The target is the Swiss Army Knife 2H phosphoesterase domain-containing protein from Halobacteriovorax.

Target sequence: MKFSVFIFSLLLSGNIISKELEFNLENDIYSNSLIKFIPHHGSGPYGSYLTMQVNYEVVSKLWKDLEKKIGKKLKNRGEAHVTVITPIEYNEVLKNKISINEIDKIALDYKIQSSSFRVECLGKFGKNISGKLEETFFLVISSEDILKIRKKIAERFYTLGGDKSKFRATHFFPHITVGFSKRDLHESDGAIKDRRSCFASII

Starting minibinder sequence: NIEALAKEAKSLMEEVAELLEELKEKSVNNKELYMLQIDLAISKNQAQDRFEQAKESDEATVKRIIEFLKDIIEESKEALQ

Folding the sequences together gives this model.
Amino acid sequence: MKFSVFIFSLLLSGNIISKELEFNLENDIYSNSLIKFIPHHGSGPYGSYLTMQVNYEVVSKLWKDLEKKIGKKLKNRGEAHVTVITPIEYNEVLKNKISINEIDKIALDYKIQSSSFRVECLGKFGKNISGKLEETFFLVISSEDILKIRKKIAERFYTLGGDKSKFRATHFFPHITVGFSKRDLHESDGAIKDRRSCFASII
Amino acid sequence: NIEALAKEAKSLMEEVAELLEELKEKSVNNKELYMLQIDLAISKNQAQDRFEQAKESDEATVKRIIEFLKDIIEESKEALQ
């Protein structure tokens, strides 16, 4: 897709085309195997979920570079992760058949912290809320390893009589949040955090 | 010194919990305040889970959690006014 888009842009070079934004990302973004898994077993509608921890120091540097290039202050969570099972997915769907402890066991059996992934781009999503533009910025990623964990969780959910129409492993937009203007924005806000959201390249 | 930092973080998490309950009550007829309250609650839960792993040995992480909890408190107080 990027190659095709780049070729198309080159064919239009008789018109003025803006240079694509680029951000440097240290290779230590891929050091997740050195980071301890953190279970999320809280009660209530947002307390239980599954994440893969990511190297925050690398994300923090990108956060600061992003602020400089866009000329805006952004909030950051002080940590970095990929959400593999959201609080909504667990608490509204999966928990009626499978416990968070069993989800963690599947994730650990498949070595969630050792998952390989690829950073595809730097993405953003924005929405006007109460007359103010709110934005979130994230690394769009892809990972066969993480998708496999979701598929194993889905398979177990279905085996236990879970409704296939309520949870699909492939309805999944893996990303690493970098920063946001006020709060993170999610699918319920209209955010689709895949390659369609790309606005800058990672080098 | 990590014992003192852990005590501070725990106290801040209690203050956040109180403020988030106030925000939840105030958000009944305010969708954007409701969404903010949810986002802050998820962020506090993440910080709490990180704290449980860090509290005895990882001073740098506890310091970052303290800074983040103070940001949540400030944001919650602004939203309540």

All structures and binding effects here are computed predictions that experiments would have to confirm.

## Candidate 1: M35K+R64V

The binder's Met35, in helix 2, rested against target Arg183. Its Arg64, in helix 3, contacted target Tyr56 and Gly78 and formed a salt bridge with Glu57. Predicted affinity fell sharply, so the start remained the running best. Lys35 paired with target Asp189 and Val64 met Trp63, but the binder shifted and lost salt bridges to Glu57, Arg77 and Arg183. Removing the long arginine may have released an anchor.

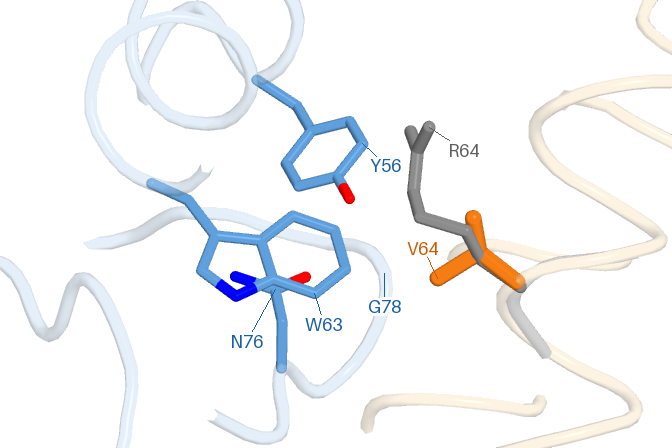
R64V near target Tyr56, Trp63 and Gly78, with the old binder overlaid on the new pose (old side chain gray, new orange, target residues blue). Each close-up shows one of several predicted models, with close polar atoms joined by dashes; the discussion ignores those that don't recur across predictions.

## Candidate 2: M35D+Q53L

Met35 changed along with helix 2's Gln53, which touched target Lys36 and Ile38 and hydrogen-bonded to the Phe37 backbone. The pair was expected to hurt badly. Asp35 sat near target Asp189, suggesting charge repulsion, while Leu53, whose side chain cannot hydrogen-bond, kept only the contact with target Ile38.

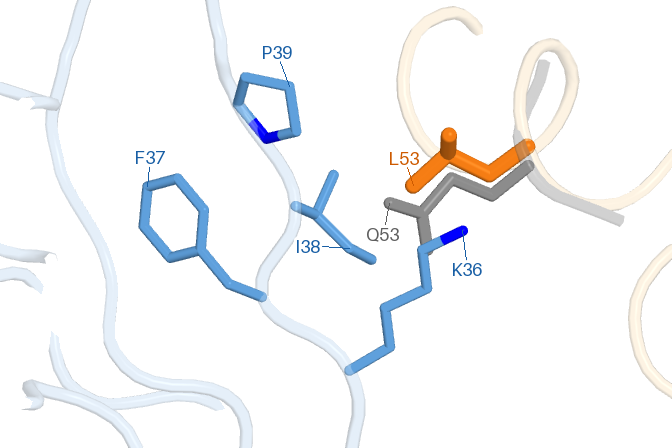
Q53L beside target Lys36, Phe37 and Ile38.

## Candidate 3: S43T+R50Y

In helix 2, Ser43 grazed target Arg77, and Arg50 contacted target Glu79 and the Gly78 backbone. Predicted binding was greatly reduced. Thr43 found no stable partner, though Tyr50 lay against target Ile38 and His40 and hydrogen-bonded to target Gln53 and Glu79. Binder Glu32 lost its hold on target Ile129 and Arg183, so local gains may have come at a cost further along the helix.

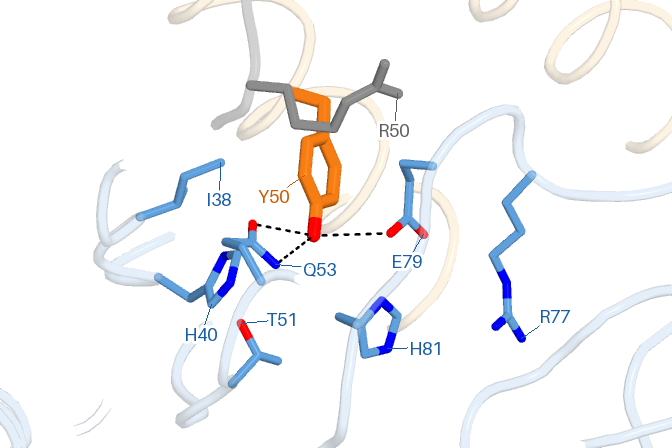
R50Y among target Ile38, His40, Gln53 and Glu79.

## Candidate 4: M35Q+I38Q

Two hydrophobic binder residues became glutamine: Met35, against target Arg183, and Ile38, against target Tyr46. Predicted affinity decreased steeply. Gln35 made only glancing contacts, while Gln38 stayed on Tyr46 and added a hydrogen bond. That bond may not have repaid the cost of taking a polar group out of water.

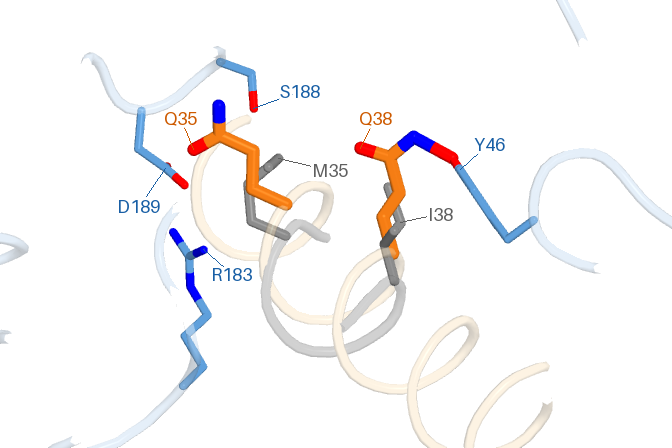
M35Q+I38Q with target Tyr46, Arg183, Ser188 and Asp189.

## Candidate 5: Q46M+Q53K

Helix 2's Gln46 hydrogen-bonded to target Tyr49 and Glu79, and its Gln53 held the target segment from Lys36 to Ile38. These mutations were predicted to be harmful. Met46 nestled against target Tyr49 and His81 but gave up Glu79, and Lys53 only skimmed the surface. Lost side-chain hydrogen bonds at either position could account for this.

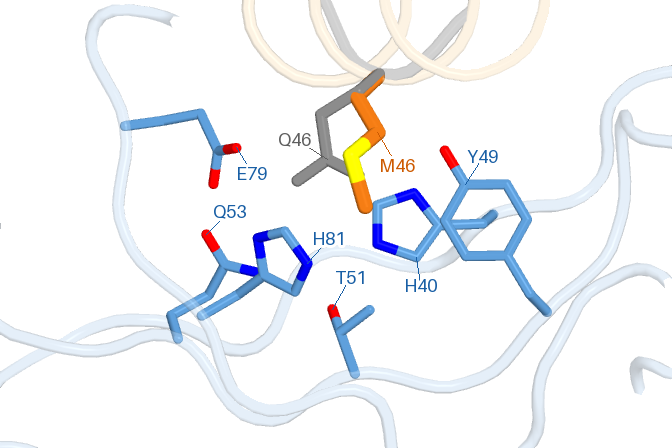
Q46M near target Tyr49, Glu79 and His81.

## Candidate 6: S43P+Q53D

This candidate replaced Ser43, loosely beside target Arg77, and Gln53, bonded to the target's Phe37 backbone. Predicted affinity fell heavily, and the binder could not be placed reliably. Proline may have disrupted helix 2, since it lacks the backbone hydrogen that helical bonding needs, or aspartate may have been a poor substitute for the longer, neutral glutamine.

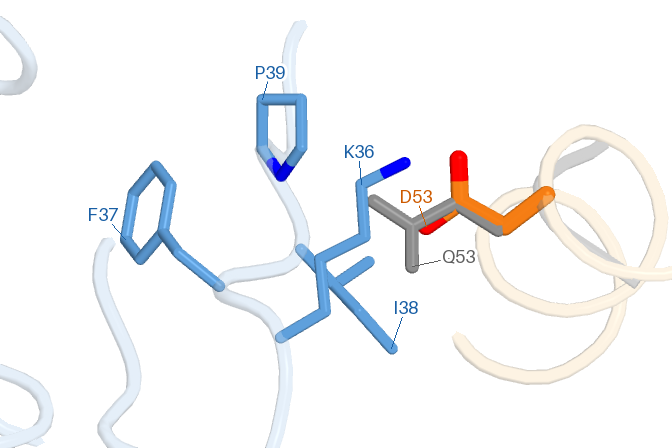
Q53D overlaid on the earlier pose, near target Lys36, Phe37 and Ile38.

## Candidate 7: E32D+Q48R

In helix 2, Glu32 touched target Ile129 and formed a salt bridge with Arg183, whereas Gln48 had no consistent partner. Predicted affinity rose, and this became the running best. The shorter Asp32 kept Ile129 and traded the salt bridge for a hydrogen bond to target Ser130, while Arg48 brushed target Gly42 and Gly47. Binder Asp39 also gained a bond to target His186, and Ile42 reached target Pro87, suggesting a better-seated helix.

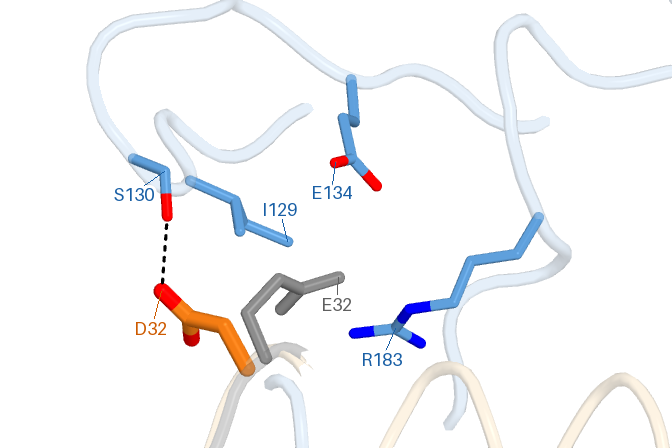
E32D beside target Ile129, Ser130 and Arg183.

## Candidate 8: R50L+E75P

Binder Arg50 contacted target Ile38, Gly78 and Glu79, and Glu75, in helix 3, paired with target Lys75. Predicted binding was essentially unchanged, and neither mutation was kept. Leu50 retained Glu79, and Pro75 met target Lys182. New packing of binder Met35 against target His186, Ser188 and Asp189 may have offset the lost polar contacts.

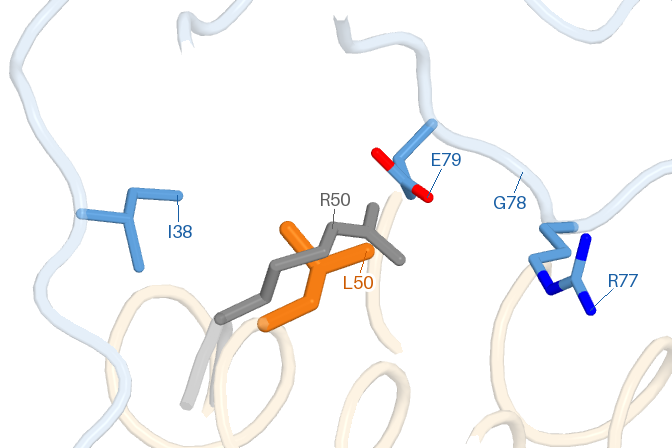
R50L near target Ile38, Gly78 and Glu79.

## Candidate 9: M35L+L40R

In the running best, Met35 only grazed target Arg183, Ser188 and Asp189, and Leu40, also in helix 2, grazed target Arg77. Predicted binding was improved, making this the running best. Leu35 settled against Ser188, while Arg40 lightly touched Arg183. Binder Ala41 and Asn45 gained packing with target Tyr46 and Gly47, respectively. Leucine may have fitted more snugly than flexible methionine, though neither mutation was tested alone.

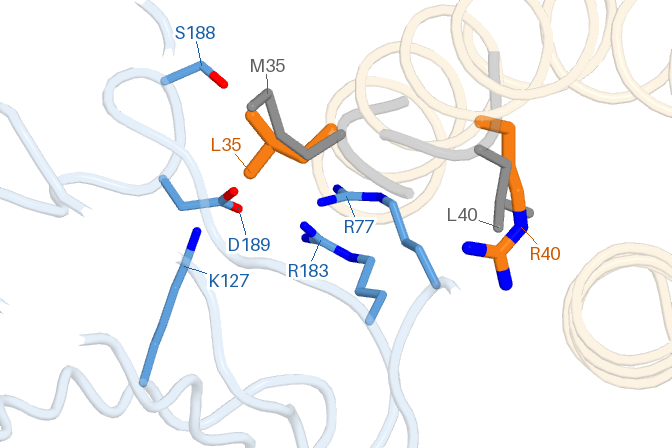
M35L+L40R with target Arg77, Arg183, Ser188 and Asp189.

## Candidate 10: I42F+N45A

Midway along helix 2, Ile42 lay against target Tyr46 and His186, and Asn45 bonded to the Tyr46 backbone and touched Gly47. The changes were predicted to be harmless but were not adopted. Phe42 additionally reached target Pro87 and Ile88, while Ala45 lost the hydrogen bond. Gain and loss may have cancelled.

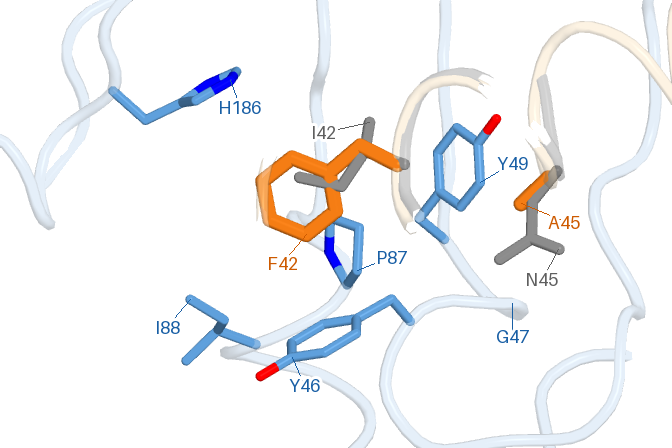
I42F+N45A among target Tyr46, Gly47, Pro87, Ile88 and His186.

## Candidate 11: N45A+E75N

Asn45, the partner of target Tyr46 and Gly47, now changed with Glu75, which contacted target Lys75 and Lys182. Predicted affinity held about level, and the running best stood. Ala45 touched target Tyr49, and Asn75 kept Lys182. Binder Asp71 took over the salt bridge to Lys75, showing how an acid one helical turn away might compensate.

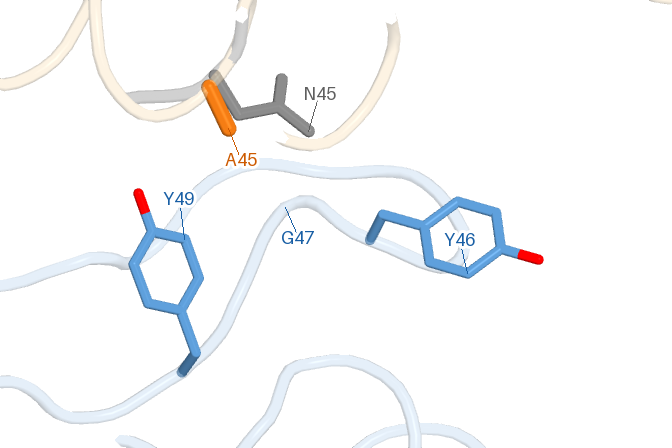
N45A beside target Tyr46, Gly47 and Tyr49.

## Candidate 12: T61R+E75N

Both mutations lay in helix 3, where Thr61 had no lasting target contact and Glu75 paired with target Lys75. Together they were expected to hurt severely, and no dependable binding arrangement emerged. Because E75N was tolerated in candidate 11, suspicion fell on Arg61, although the contacts offered no explanation.

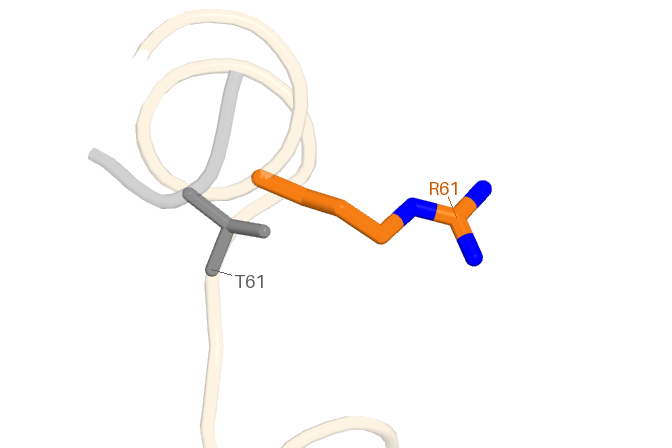
T61R overlaid on the earlier pose, with no target residue near enough to draw.

## Candidate 13: R40K+R48K

The binder's Arg40 lightly touched target Arg183, and its Arg48 brushed target Gly42 and Gly47. With lysine at both positions, predicted affinity decreased. Lys40 bonded to the target's Lys182 backbone, but Lys48 had no steady partner. Binder Asp32 lost its bond to target Ser130, Leu35 left target Ser188, and Asp39 approached the like-charged target Asp184. Conserving charge apparently did not conserve the fit.

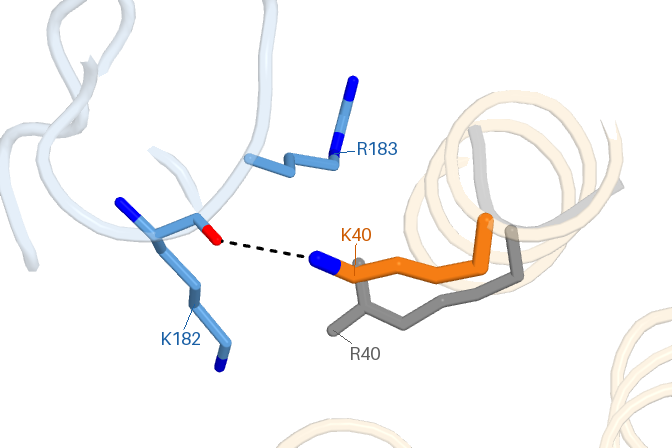
R40K near target Lys182 and Arg183.

## Candidate 14: L35Q+I42W

Binder Leu35 rested on target Ser188, and Ile42 on target Tyr46 and His186. Predicted binding was roughly unchanged, so the running best stayed. Gln35 hydrogen-bonded to Ser188, while Trp42 left Tyr46 and spread across target Tyr49, Thr83, Thr86, Pro87 and His186. As with phenylalanine, this site seemed to have room for a large ring.

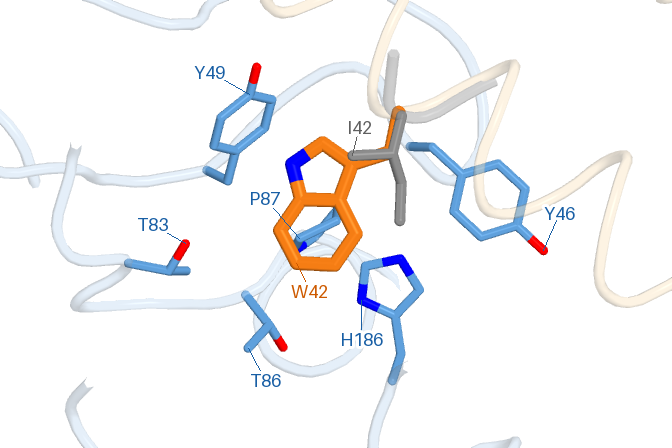
I42W among target Tyr46, Tyr49, Thr83, Thr86, Pro87 and His186.

## Candidate 15: A41E+S43K

Binder Ala41 sat against target Tyr46, and Ser43 lay just within reach of target Arg77. The pair was predicted to be very harmful. Glu41 kept Tyr46, while Lys43 pressed against target Phe180 and Arg77, and binder Gln46 lost its bond to that arginine. Repulsion between the two positive side chains was a plausible cause.

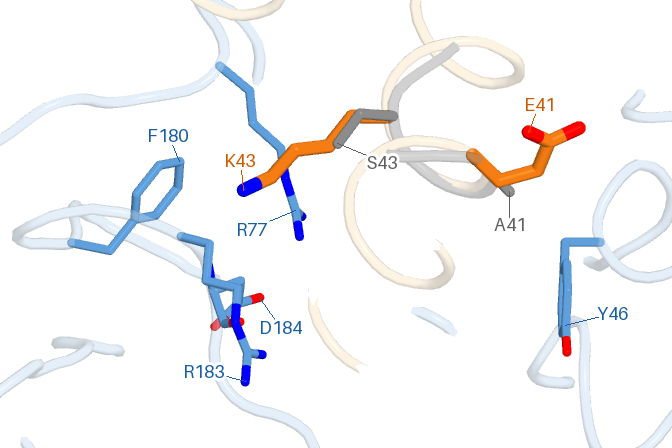
A41E+S43K with target Tyr46, Arg77 and Phe180.

## Candidate 16: D39F+E75D

Helix 2's Asp39 formed a salt bridge with target Arg77, hydrogen-bonded to His186 and touched Arg183, while binder Glu75 paired with target Lys75. Predicted affinity fell far below that of the running best. Asp75 preserved its salt bridge, but Phe39 offered only packing against target Ile88 and His186. Losing the acid beside Arg77 was the likelier problem.

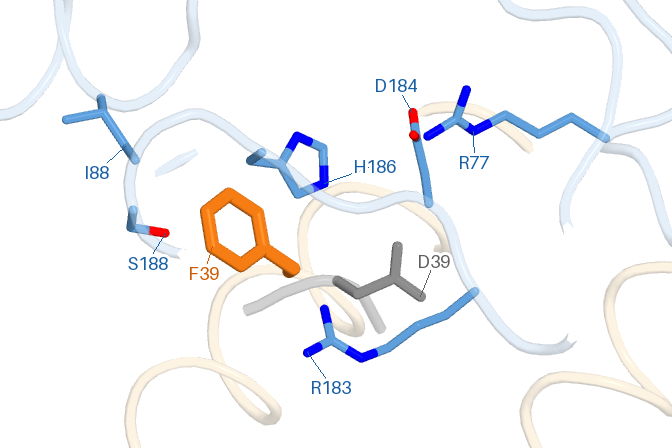
D39F near target Arg77, Ile88, Arg183 and His186.

## Candidate 17: D39H+E75S

The same binder acids, partners of target Arg77 and Lys75, became histidine and serine. Predicted binding was drastically reduced, with no trustworthy model of the complex. Since other candidates tolerated losing the charge at position 75, this again suggested a need for Asp39.

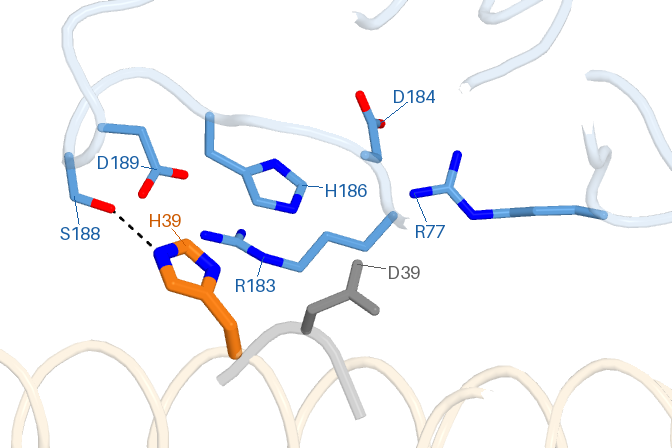
D39H overlaid on the earlier pose, near target Arg77, Arg183 and His186.

## The resulting design

The best design overall was candidate 9, carrying E32D+M35L+L40R+Q48R. It had a confidently modelled interface and higher predicted affinity than the start.

Final sequence: NIEALAKEAKSLMEEVAELLEELKEKSVNNKDLYLLQIDRAISKNQARDRFEQAKESDEATVKRIIEFLKDIIEESKEALQ

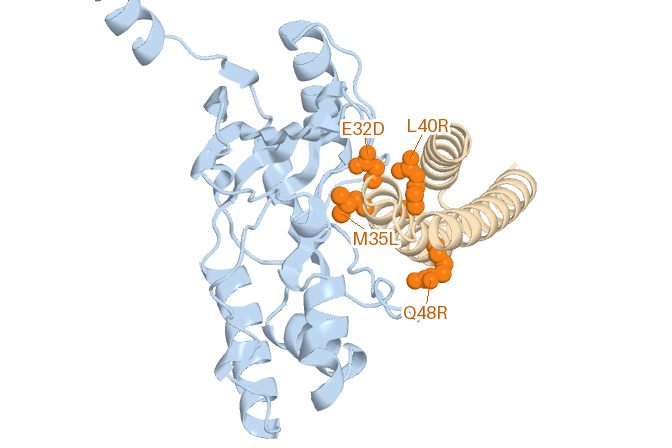
The final complex, with the target pale blue, the binder pale orange and the mutated side chains as orange spheres.

The predictions favor an interface carried by binder helix 2, although paired mutations make each position's role an inference. They favor aspartate at 39, facing target Arg77 and His186, and hydrogen-bonding glutamines at 46 and 53, facing target Glu79 and Lys36. Nonpolar residues at 38, 41 and 42 suit target Tyr46, with room for an aromatic ring at 42. The gains came from Asp32 together with Arg48, and Leu35 together with Arg40. Helix 3 adds support through Arg64, against target Tyr56 and Gly78, and Phe68, against target Arg77.

Binder positions 45 and 75 appear more forgiving, and 50 tolerated leucine, though the candidate with tyrosine there fared poorly. The predictions argue against either charge at 35, lysine or proline at 43, arginine at 61, and giving up the polar contacts of 39, 46, 53 or 64 for hydrophobic packing.